Side-chain changes in a nanobody designed against a Bacillales tRNA methyltransferase

The binder covered a largely helical surface of its target, a tRNA methyltransferase from Bacillales, where aromatic and aliphatic side chains lay among lysines and glutamines. All structures and binding effects described here were predicted by computation, and none was measured.

Target sequence: MKIFENIINHKVSTITTEELLKYAKQFQISINQTQAKQIANYLRGKQVNIFQDSERSKIIKEIAKIAGPDTAREVNKLFMQFTK

Starting nanobody sequence: EVQLQASGGGLVQAGGSLRLSCAASGRTSRVLSMAWFRQAPGKEREFVTAIFFFVGYTSYTDSVKGRFTISRDNAKNTVYLEMNSLKPEDTAVYYCATGYSLRLEAALRPDGLNYWGQGTQVTVSS

Modelled complex:
């Protein structure tokens, strides 16, 4: 259990701009290169835990500021697949 | 809705190999994991292996580690199970299954998965 969560959290906290664009394309989530760079910079180096509701909400709010509420909603749906 | 088609079963002697396939069709864009379960006569359906596409994470039940390998072909929406060094104890109907949850616990339990393929029989003779 914890090992799987740690792998997911580590991937989120180390994601690059290029990886973010690749995943957005795969999941059909609208995000441009500038937005992806800003999101990746926000996430990099943080000890995020998307399995904690409050930490996940902070991330989603920041994504909404950077890329808009529709993109944030789609990312939240993806995070919820891992947590619920 | 998602449809799954499992294939590749058969009769093989102990020590032999088989490759199972699970092809997904329908609304597959949010299908981000796939699991194999097996059911021997008189037993409950048991977890064999799963793959989670996002990070390439794989999990195996202890009895198949080192002998079975799960993999995925992104281009064909198909997951494979390579079964080597087969034992009579591996004899079962093998099912592939998926759901929209990416929680590890959900993939380990039959009631955590929403879509099931028809089974394919694997028989290992001694």
């Amino acid at each position: 259990m914890k090992i799987f969560e740690n792998i997911i959290n580590h991937k989120v906290s180390t994601i690059t701009t290029e990886e973010l664009l690749k995943y957005a394309k795969q999941f059909q989530i609208s995000i441009n290169q500038t937005q992806a760079k800003q999101i990746a910079n926000y996430l990099r180096g943080k000890q995020v835990n998307i399995f904690q509701d409050s930490e996940r909400s902070k991330i989603i709010k920041e994504i909404a500021k950077i890329a808009g509420p529709d993109t944030a909603r789609e990312v939240n749906k993806l995070f919820m697949q891992f947590t619920k | 809705e998602v449809q799954l088609q499992a294939s590749g079963g058969g009769l093989v002697q102990a020590g032999g190999s088989l490759r199972l396939s699970c092809a997904a069709s329908g609304r597959t864009s949010r299908v981000l994991s796939m699991a194999w379960f097996r059911q021997a006569p008189g037993k409950e359906r048991e977890f064999v292996t799963a793959i989670f596409f996002f990070v390439g994470y794989t999990s195996y039940t202890d009895s198949v580690k080192g002998r079975f390998t799960i993999s995925r072909d992104n281009a064909k929406n198909t997951v494979y199970l390579e079964m080597n060094s087969l034992k009579p104890e591996d004899t079962a109907v093998y099912y592939c299954a998926t759901g929209y949850s990416l929680r590890l616990e959900a993939a380990l339990r039959p009631d955590g998965l929403n879509y099931w393929g028809q089974g394919t029989q694997v028989t290992v003779s001694s």

Residues were numbered sequentially along each chain, without an antibody numbering scheme. Each mutant was made from the best design so far, called the parent. Below, the changed residues belong to the binder and their contact partners to the target.

The first mutant changed Arg30 to Lys in CDR1, where the arginine hydrogen-bonded to the target's Gln81. Binding was expected to stay about level with the parent, which was retained. Lys30 made no stable contact, suggesting that this hydrogen bond contributed little.

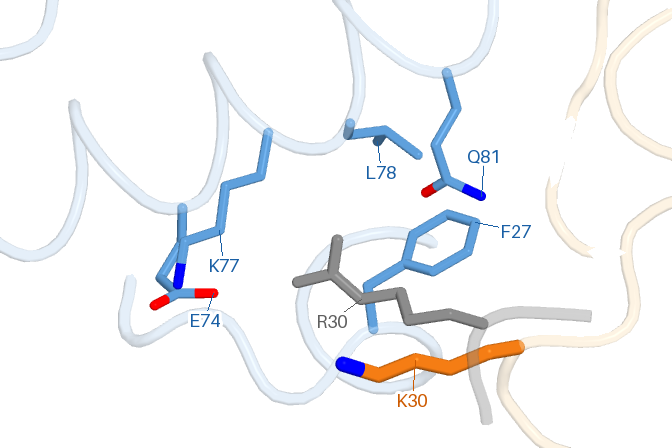
Arg30 to Lys near Phe27, Leu78 and Gln81, with the old side chain gray, the new one orange and target residues blue. Here and below, any dashes link polar atoms that lie close in one sampled model; the text counts only contacts that most of the models share.

Arg30 to Gly removed the same Gln81 partner's side chain altogether. The predicted grip loosened, and the mutant could not be placed reliably on the target. Since lysine was tolerated, the loss may have reflected greater loop flexibility or the absence of a long, charged side chain.

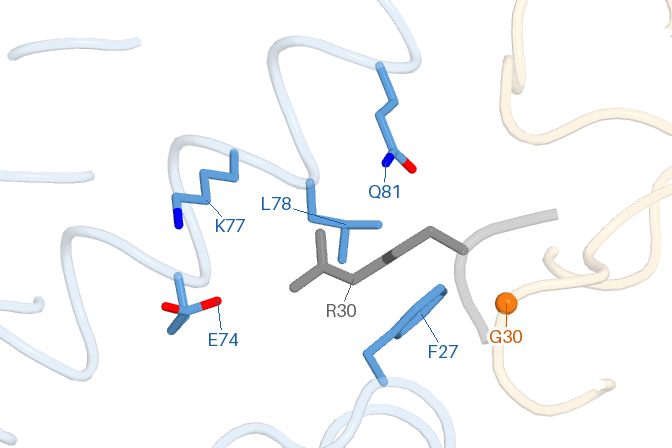
Arg30 to Gly near Phe27, Leu78 and Gln81.

Val31 to Asn, Phe52 to Ala and Tyr100 to Arg were made together. Val31 had no stable contact, Phe52 in CDR2 rested against Phe4, and Tyr100 in CDR3 formed a backbone hydrogen bond with Gln81. With these in place, the binder was predicted to underperform the parent. Its position on the target was uncertain, and although losing an aromatic contact was a plausible cause, no change could be singled out.

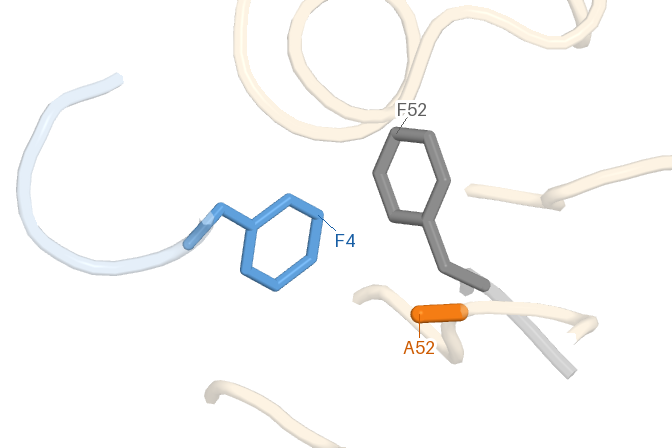
Phe52 to Ala beside Phe4.

Glu105 to Arg reversed the charge of a CDR3 residue that touched Met1. Modelled binding was reduced. No dependable arrangement of the complex emerged, so contacts offered no explanation, though an arginine might have been repelled by the target's positive amino terminus.

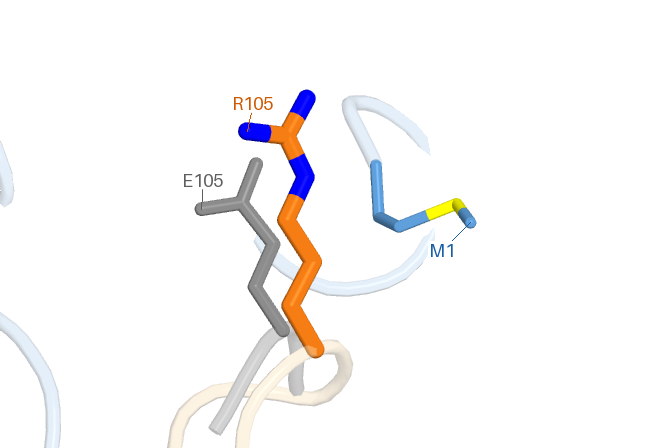
Glu105 to Arg beside Met1.

Leu104 to Glu replaced the neighbouring residue, which lay against Met1 and Phe4. The binder was now predicted to bind far more readily, and this mutant became the parent. Glu104 kept only the Phe4 contact. Elsewhere, Ser29 gained contact and a backbone hydrogen bond with Gln26, and Arg30 reached Leu78, while the Leu32–Phe27 and Phe54–Phe82 contacts and the Tyr100–Gln81 bond disappeared. The binder seemed to have settled differently, perhaps because a carboxylate suited the amino-terminal region better than leucine, although no salt bridge was seen for it.

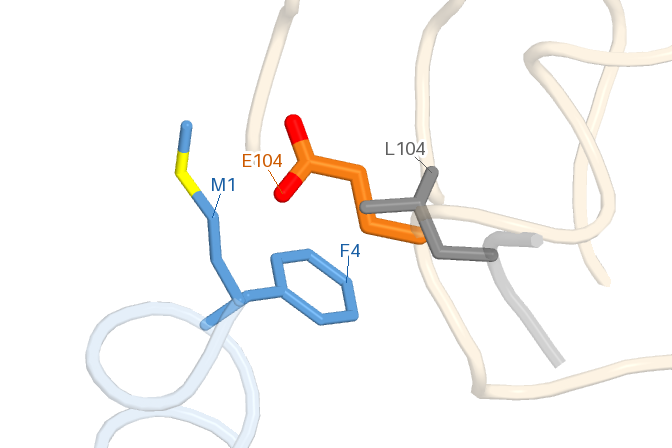
Leu104 to Glu beside Met1 and Phe4.

Ser29 to Glu altered the CDR1 residue that now touched Gln26 and bonded to it through the backbone. Binding was expected to remain about the same, and the parent stood. Glu29 preserved both interactions, consistent with a backbone bond that did not require serine.

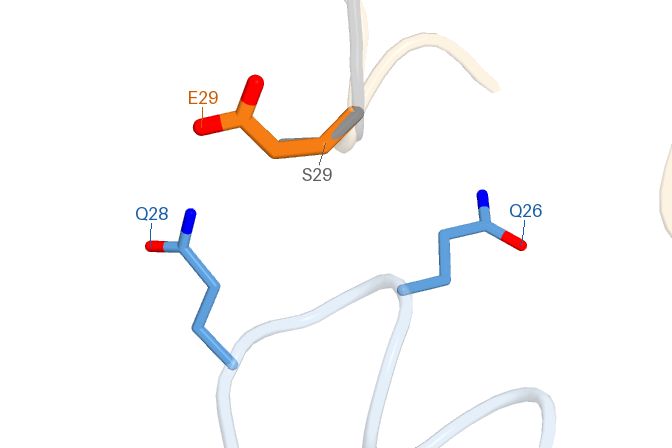
Ser29 to Glu near Gln26 and Gln28.

Ser29 to Ile put a branched hydrophobic residue at the same Gln26 contact. The modelled grip loosened greatly. Ile29 touched Gln26 and Gln28 but lacked the backbone hydrogen bond, and Arg30 lost its bond to Gln81. Isoleucine may have displaced the loop, with the added contact a poor substitute for the bond to Gln26.

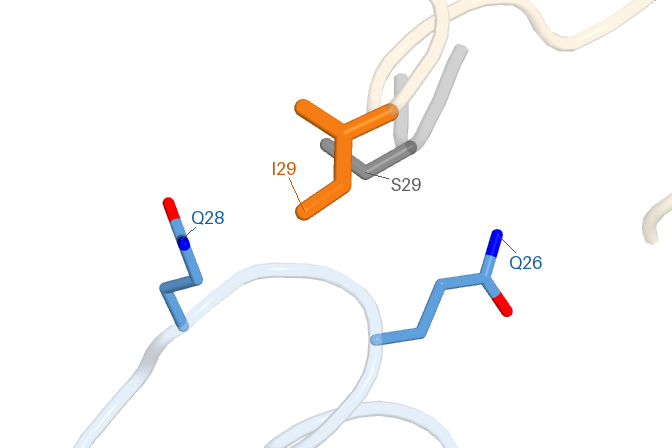
Ser29 to Ile near Gln26 and Gln28.

Leu32 to Met changed a CDR1 residue lying against Phe82. The mutant was predicted to outperform the parent and replaced it. Met32 reached both Phe27 and Phe82, probably because its flexible, sulfur-containing chain fitted well against the aromatic rings. The gain came despite loss of the Arg30–Gln81 bond, the Tyr57–Ile7 contact and the bond from Ser101 to the Phe82 backbone.

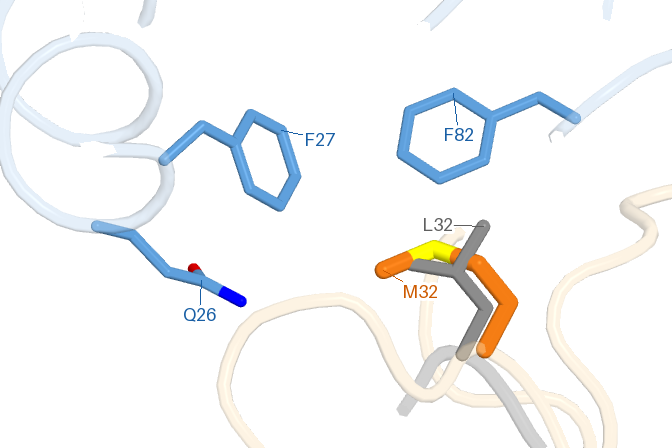
Leu32 to Met near Gln26, Phe27 and Phe82.

Ser29 to Gly, Phe54 to Tyr and Tyr100 to Leu were then combined. Ser29 had engaged Gln26, Phe54 in CDR2 had sat among Ile8, Lys11, Val12 and Tyr23, and Tyr100 had touched Gln81. Predicted binding fell sharply. Gly29 kept only the backbone bond, Leu100 still touched Gln81, and Arg103 gained Lys84. Tyr54 retained Tyr23 but gave up its other partners and hydrogen-bonded to Gln26. Its hydroxyl may have drawn the ring out of a hydrophobic site, though this change was not tested alone.

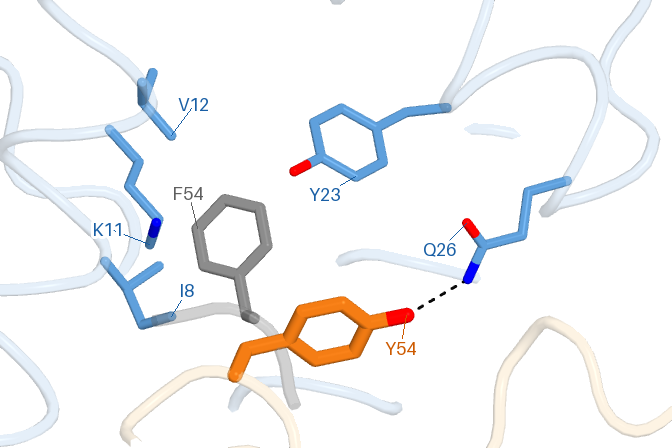
Phe54 to Tyr among Ile8, Lys11, Val12, Tyr23 and Gln26.

Another mutant joined Arg30 to Ile, Phe54 to Trp and Arg103 to Trp. Arg30 had touched Leu78, and Phe54 had occupied the site around Ile8 and Val12. Arg103 in CDR3 had formed a salt bridge with Glu5, contacted Phe51 and Thr83, and bonded to the Thr83 backbone. The binder was expected to bind far less readily. It could not be positioned with confidence, leaving crowding by the tryptophans and loss of positive charge as unresolved possibilities.

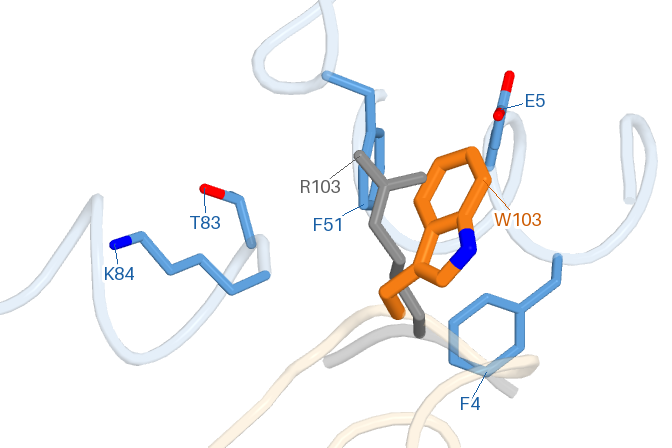
Arg103 to Trp near Phe4, Glu5, Phe51, Thr83 and Lys84.

Tyr100 to Asp exchanged the ring lying against Gln81 for a short acid. Binding was expected to decrease greatly relative to the parent. Asp100 made a backbone hydrogen bond to Gln81, and the surrounding contacts shifted. Arg30 moved from Leu78 to Phe27, Phe54 traded Val12 for Phe82, Tyr57 regained Ile7, and Met32 lost Phe82. A charge was probably unwelcome so near the target's aromatic residues.

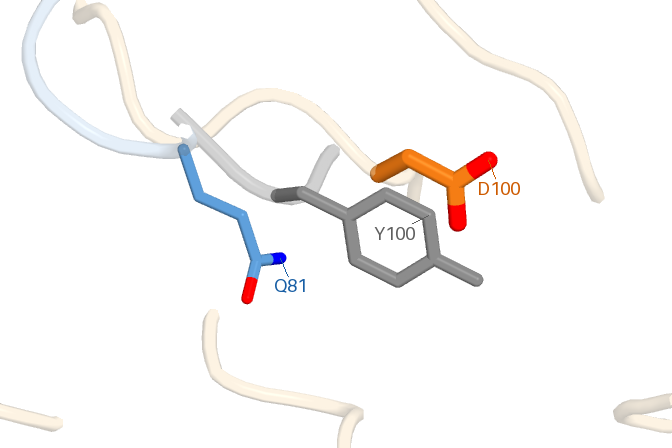
Tyr100 to Asp beside Gln81.

Phe54 to Asn, made alone, replaced the ring held among Ile8, Lys11, Val12 and Tyr23. The predicted grip became far looser. Like tyrosine, asparagine kept only Tyr23 and bonded to Gln26, while the Ser29–Gln26 packing and Val55–Ile7 contact were lost. A polar bond apparently could not compensate for vacating the hydrophobic site.

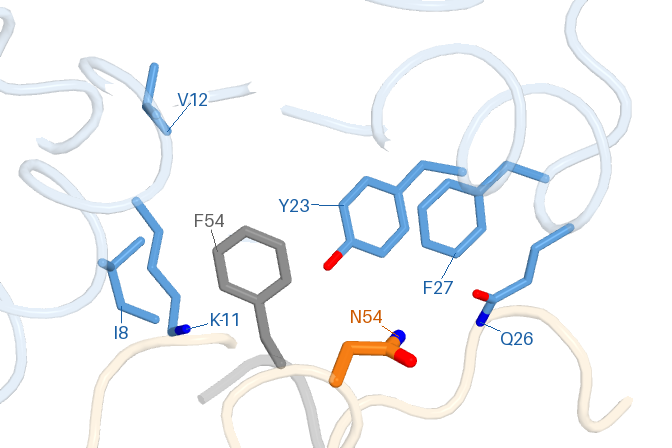
Phe54 to Asn among Ile8, Lys11, Val12, Tyr23 and Gln26.

Arg103 to Trp was next made alone, at the residue that paired with Glu5 and engaged Phe51 and Thr83. The mutant was predicted to fall far short of the parent. Trp103 spread across Met1, Phe4, Glu5, Phe51 and Thr83 and kept the backbone bond, but could form no salt bridge. Arg30 regained its Gln81 bond, whereas the Val55–Lys11, Tyr100–Gln81 and Leu102–Phe51 contacts disappeared. Charge pairing seemed more valuable here than broad contact.

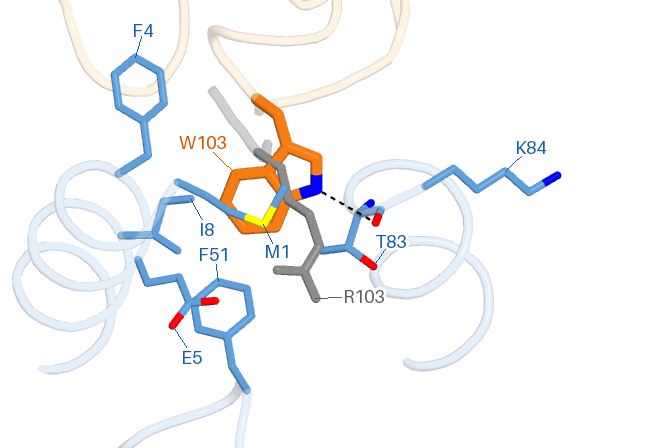
Arg103 to Trp near Met1, Phe4, Glu5, Phe51 and Thr83.

Ser29 to Thr, Arg30 to Lys and Arg103 to Gln together altered the partners of Gln26, Leu78 and Glu5, respectively. Computed binding was much reduced. Thr29 kept only the backbone bond, and Lys30 still touched Leu78. Gln103 contacted Phe51 and bonded to the backbone of Thr83 and Lys84, but the salt bridge was gone. Val55 lost Lys11 and Leu102 lost Phe51, while Glu105 moved away from the like-charged Glu5. The missing salt bridge was a likely cause, as with tryptophan, although the other changes may have contributed.

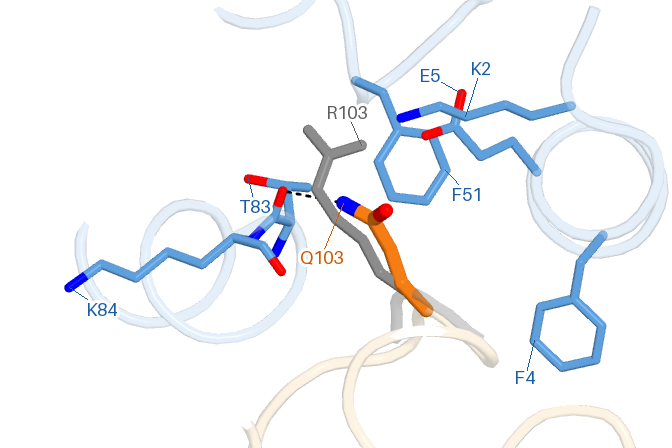
Arg103 to Gln near Glu5, Phe51, Thr83 and Lys84.

Ser29 to Phe, Val31 to Ala and Tyr100 to Ile were also combined. Ser29 had engaged Gln26, Val31 had lacked a stable partner, and Tyr100 had touched Gln81. The binder was predicted to bind more readily, and all three changes passed into the new parent. Phe29 and Ala31 each formed a backbone hydrogen bond with Gln26, and Ile100 contacted Phe27, Gln81 and Phe82. Arg30 shifted from Leu78 to Phe27, Ser101 regained the Phe82 backbone, and Leu102 lost Phe51. Closer seating of CDR1 and better hydrophobic packing at position 100 could both have helped, but their effects were not separated.

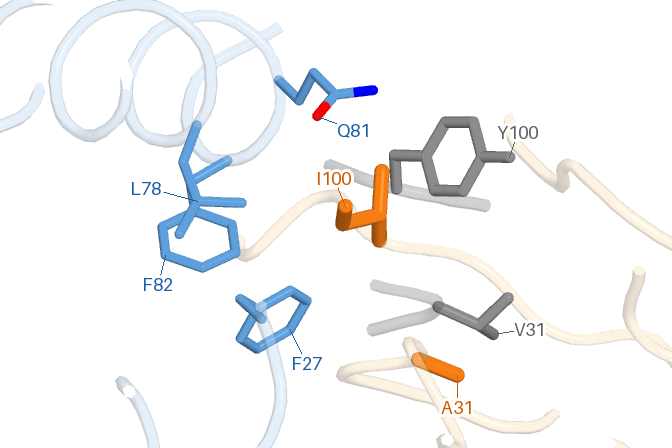
Tyr100 to Ile and Val31 to Ala near Phe27, Leu78, Gln81 and Phe82.

Phe52 to Tyr added a hydroxyl to the ring resting against Phe4. Binding was expected to stay about level, and phenylalanine was kept. Tyr52 made the same contact, suggesting that this site had room for a hydroxyl but gained nothing from it.

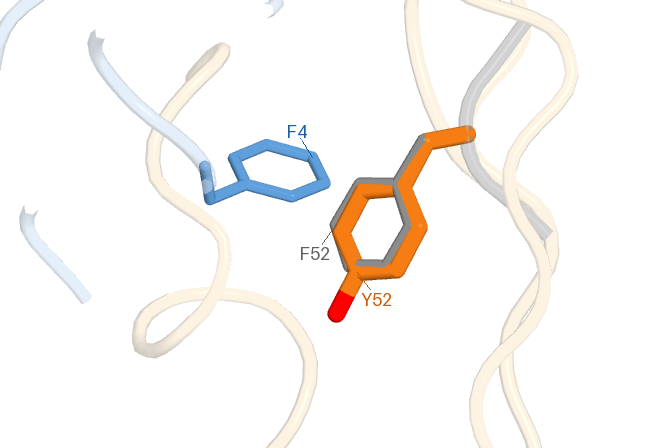
Phe52 to Tyr beside Phe4.

The best design therefore carried Phe29, Ala31, Met32, Ile100 and Glu104. It had a confidently modelled interface and was predicted to bind far better than the starting nanobody.

Final sequence: EVQLQASGGGLVQAGGSLRLSCAASGRTFRAMSMAWFRQAPGKEREFVTAIFFFVGYTSYTDSVKGRFTISRDNAKNTVYLEMNSLKPEDTAVYYCATGISLREEAALRPDGLNYWGQGTQVTVSS

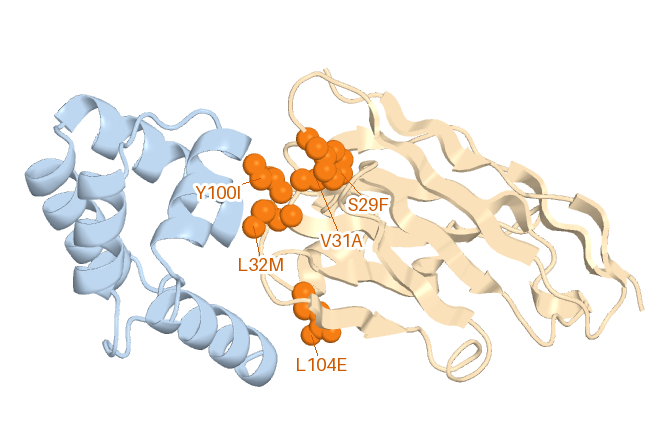
The whole final complex, with the target pale blue, the binder pale orange and side chains differing from the start shown as orange spheres.

Overall, the predictions favored a hydrophobic centre with specific polar contacts around it. On the binder, they favored Phe54 in the site formed by the target's Ile8, Lys11, Val12, Ile15 and Tyr23, with Val55 alongside and an aromatic residue at position 52 against Phe4. The target's Phe27 and Phe82 were best served by Met32 and, within a combined change, Ile100. Around this centre, the models preferred Arg103 paired with the target's Glu5, glutamate over leucine at position 104, and backbone bonds from CDR1 to Gln26 and from CDR3 to Phe82 and Thr83. They disfavored isoleucine at position 29, glycine at 30, a polar group at 54, an acid at 100, a neutral residue at 103 and arginine at 105.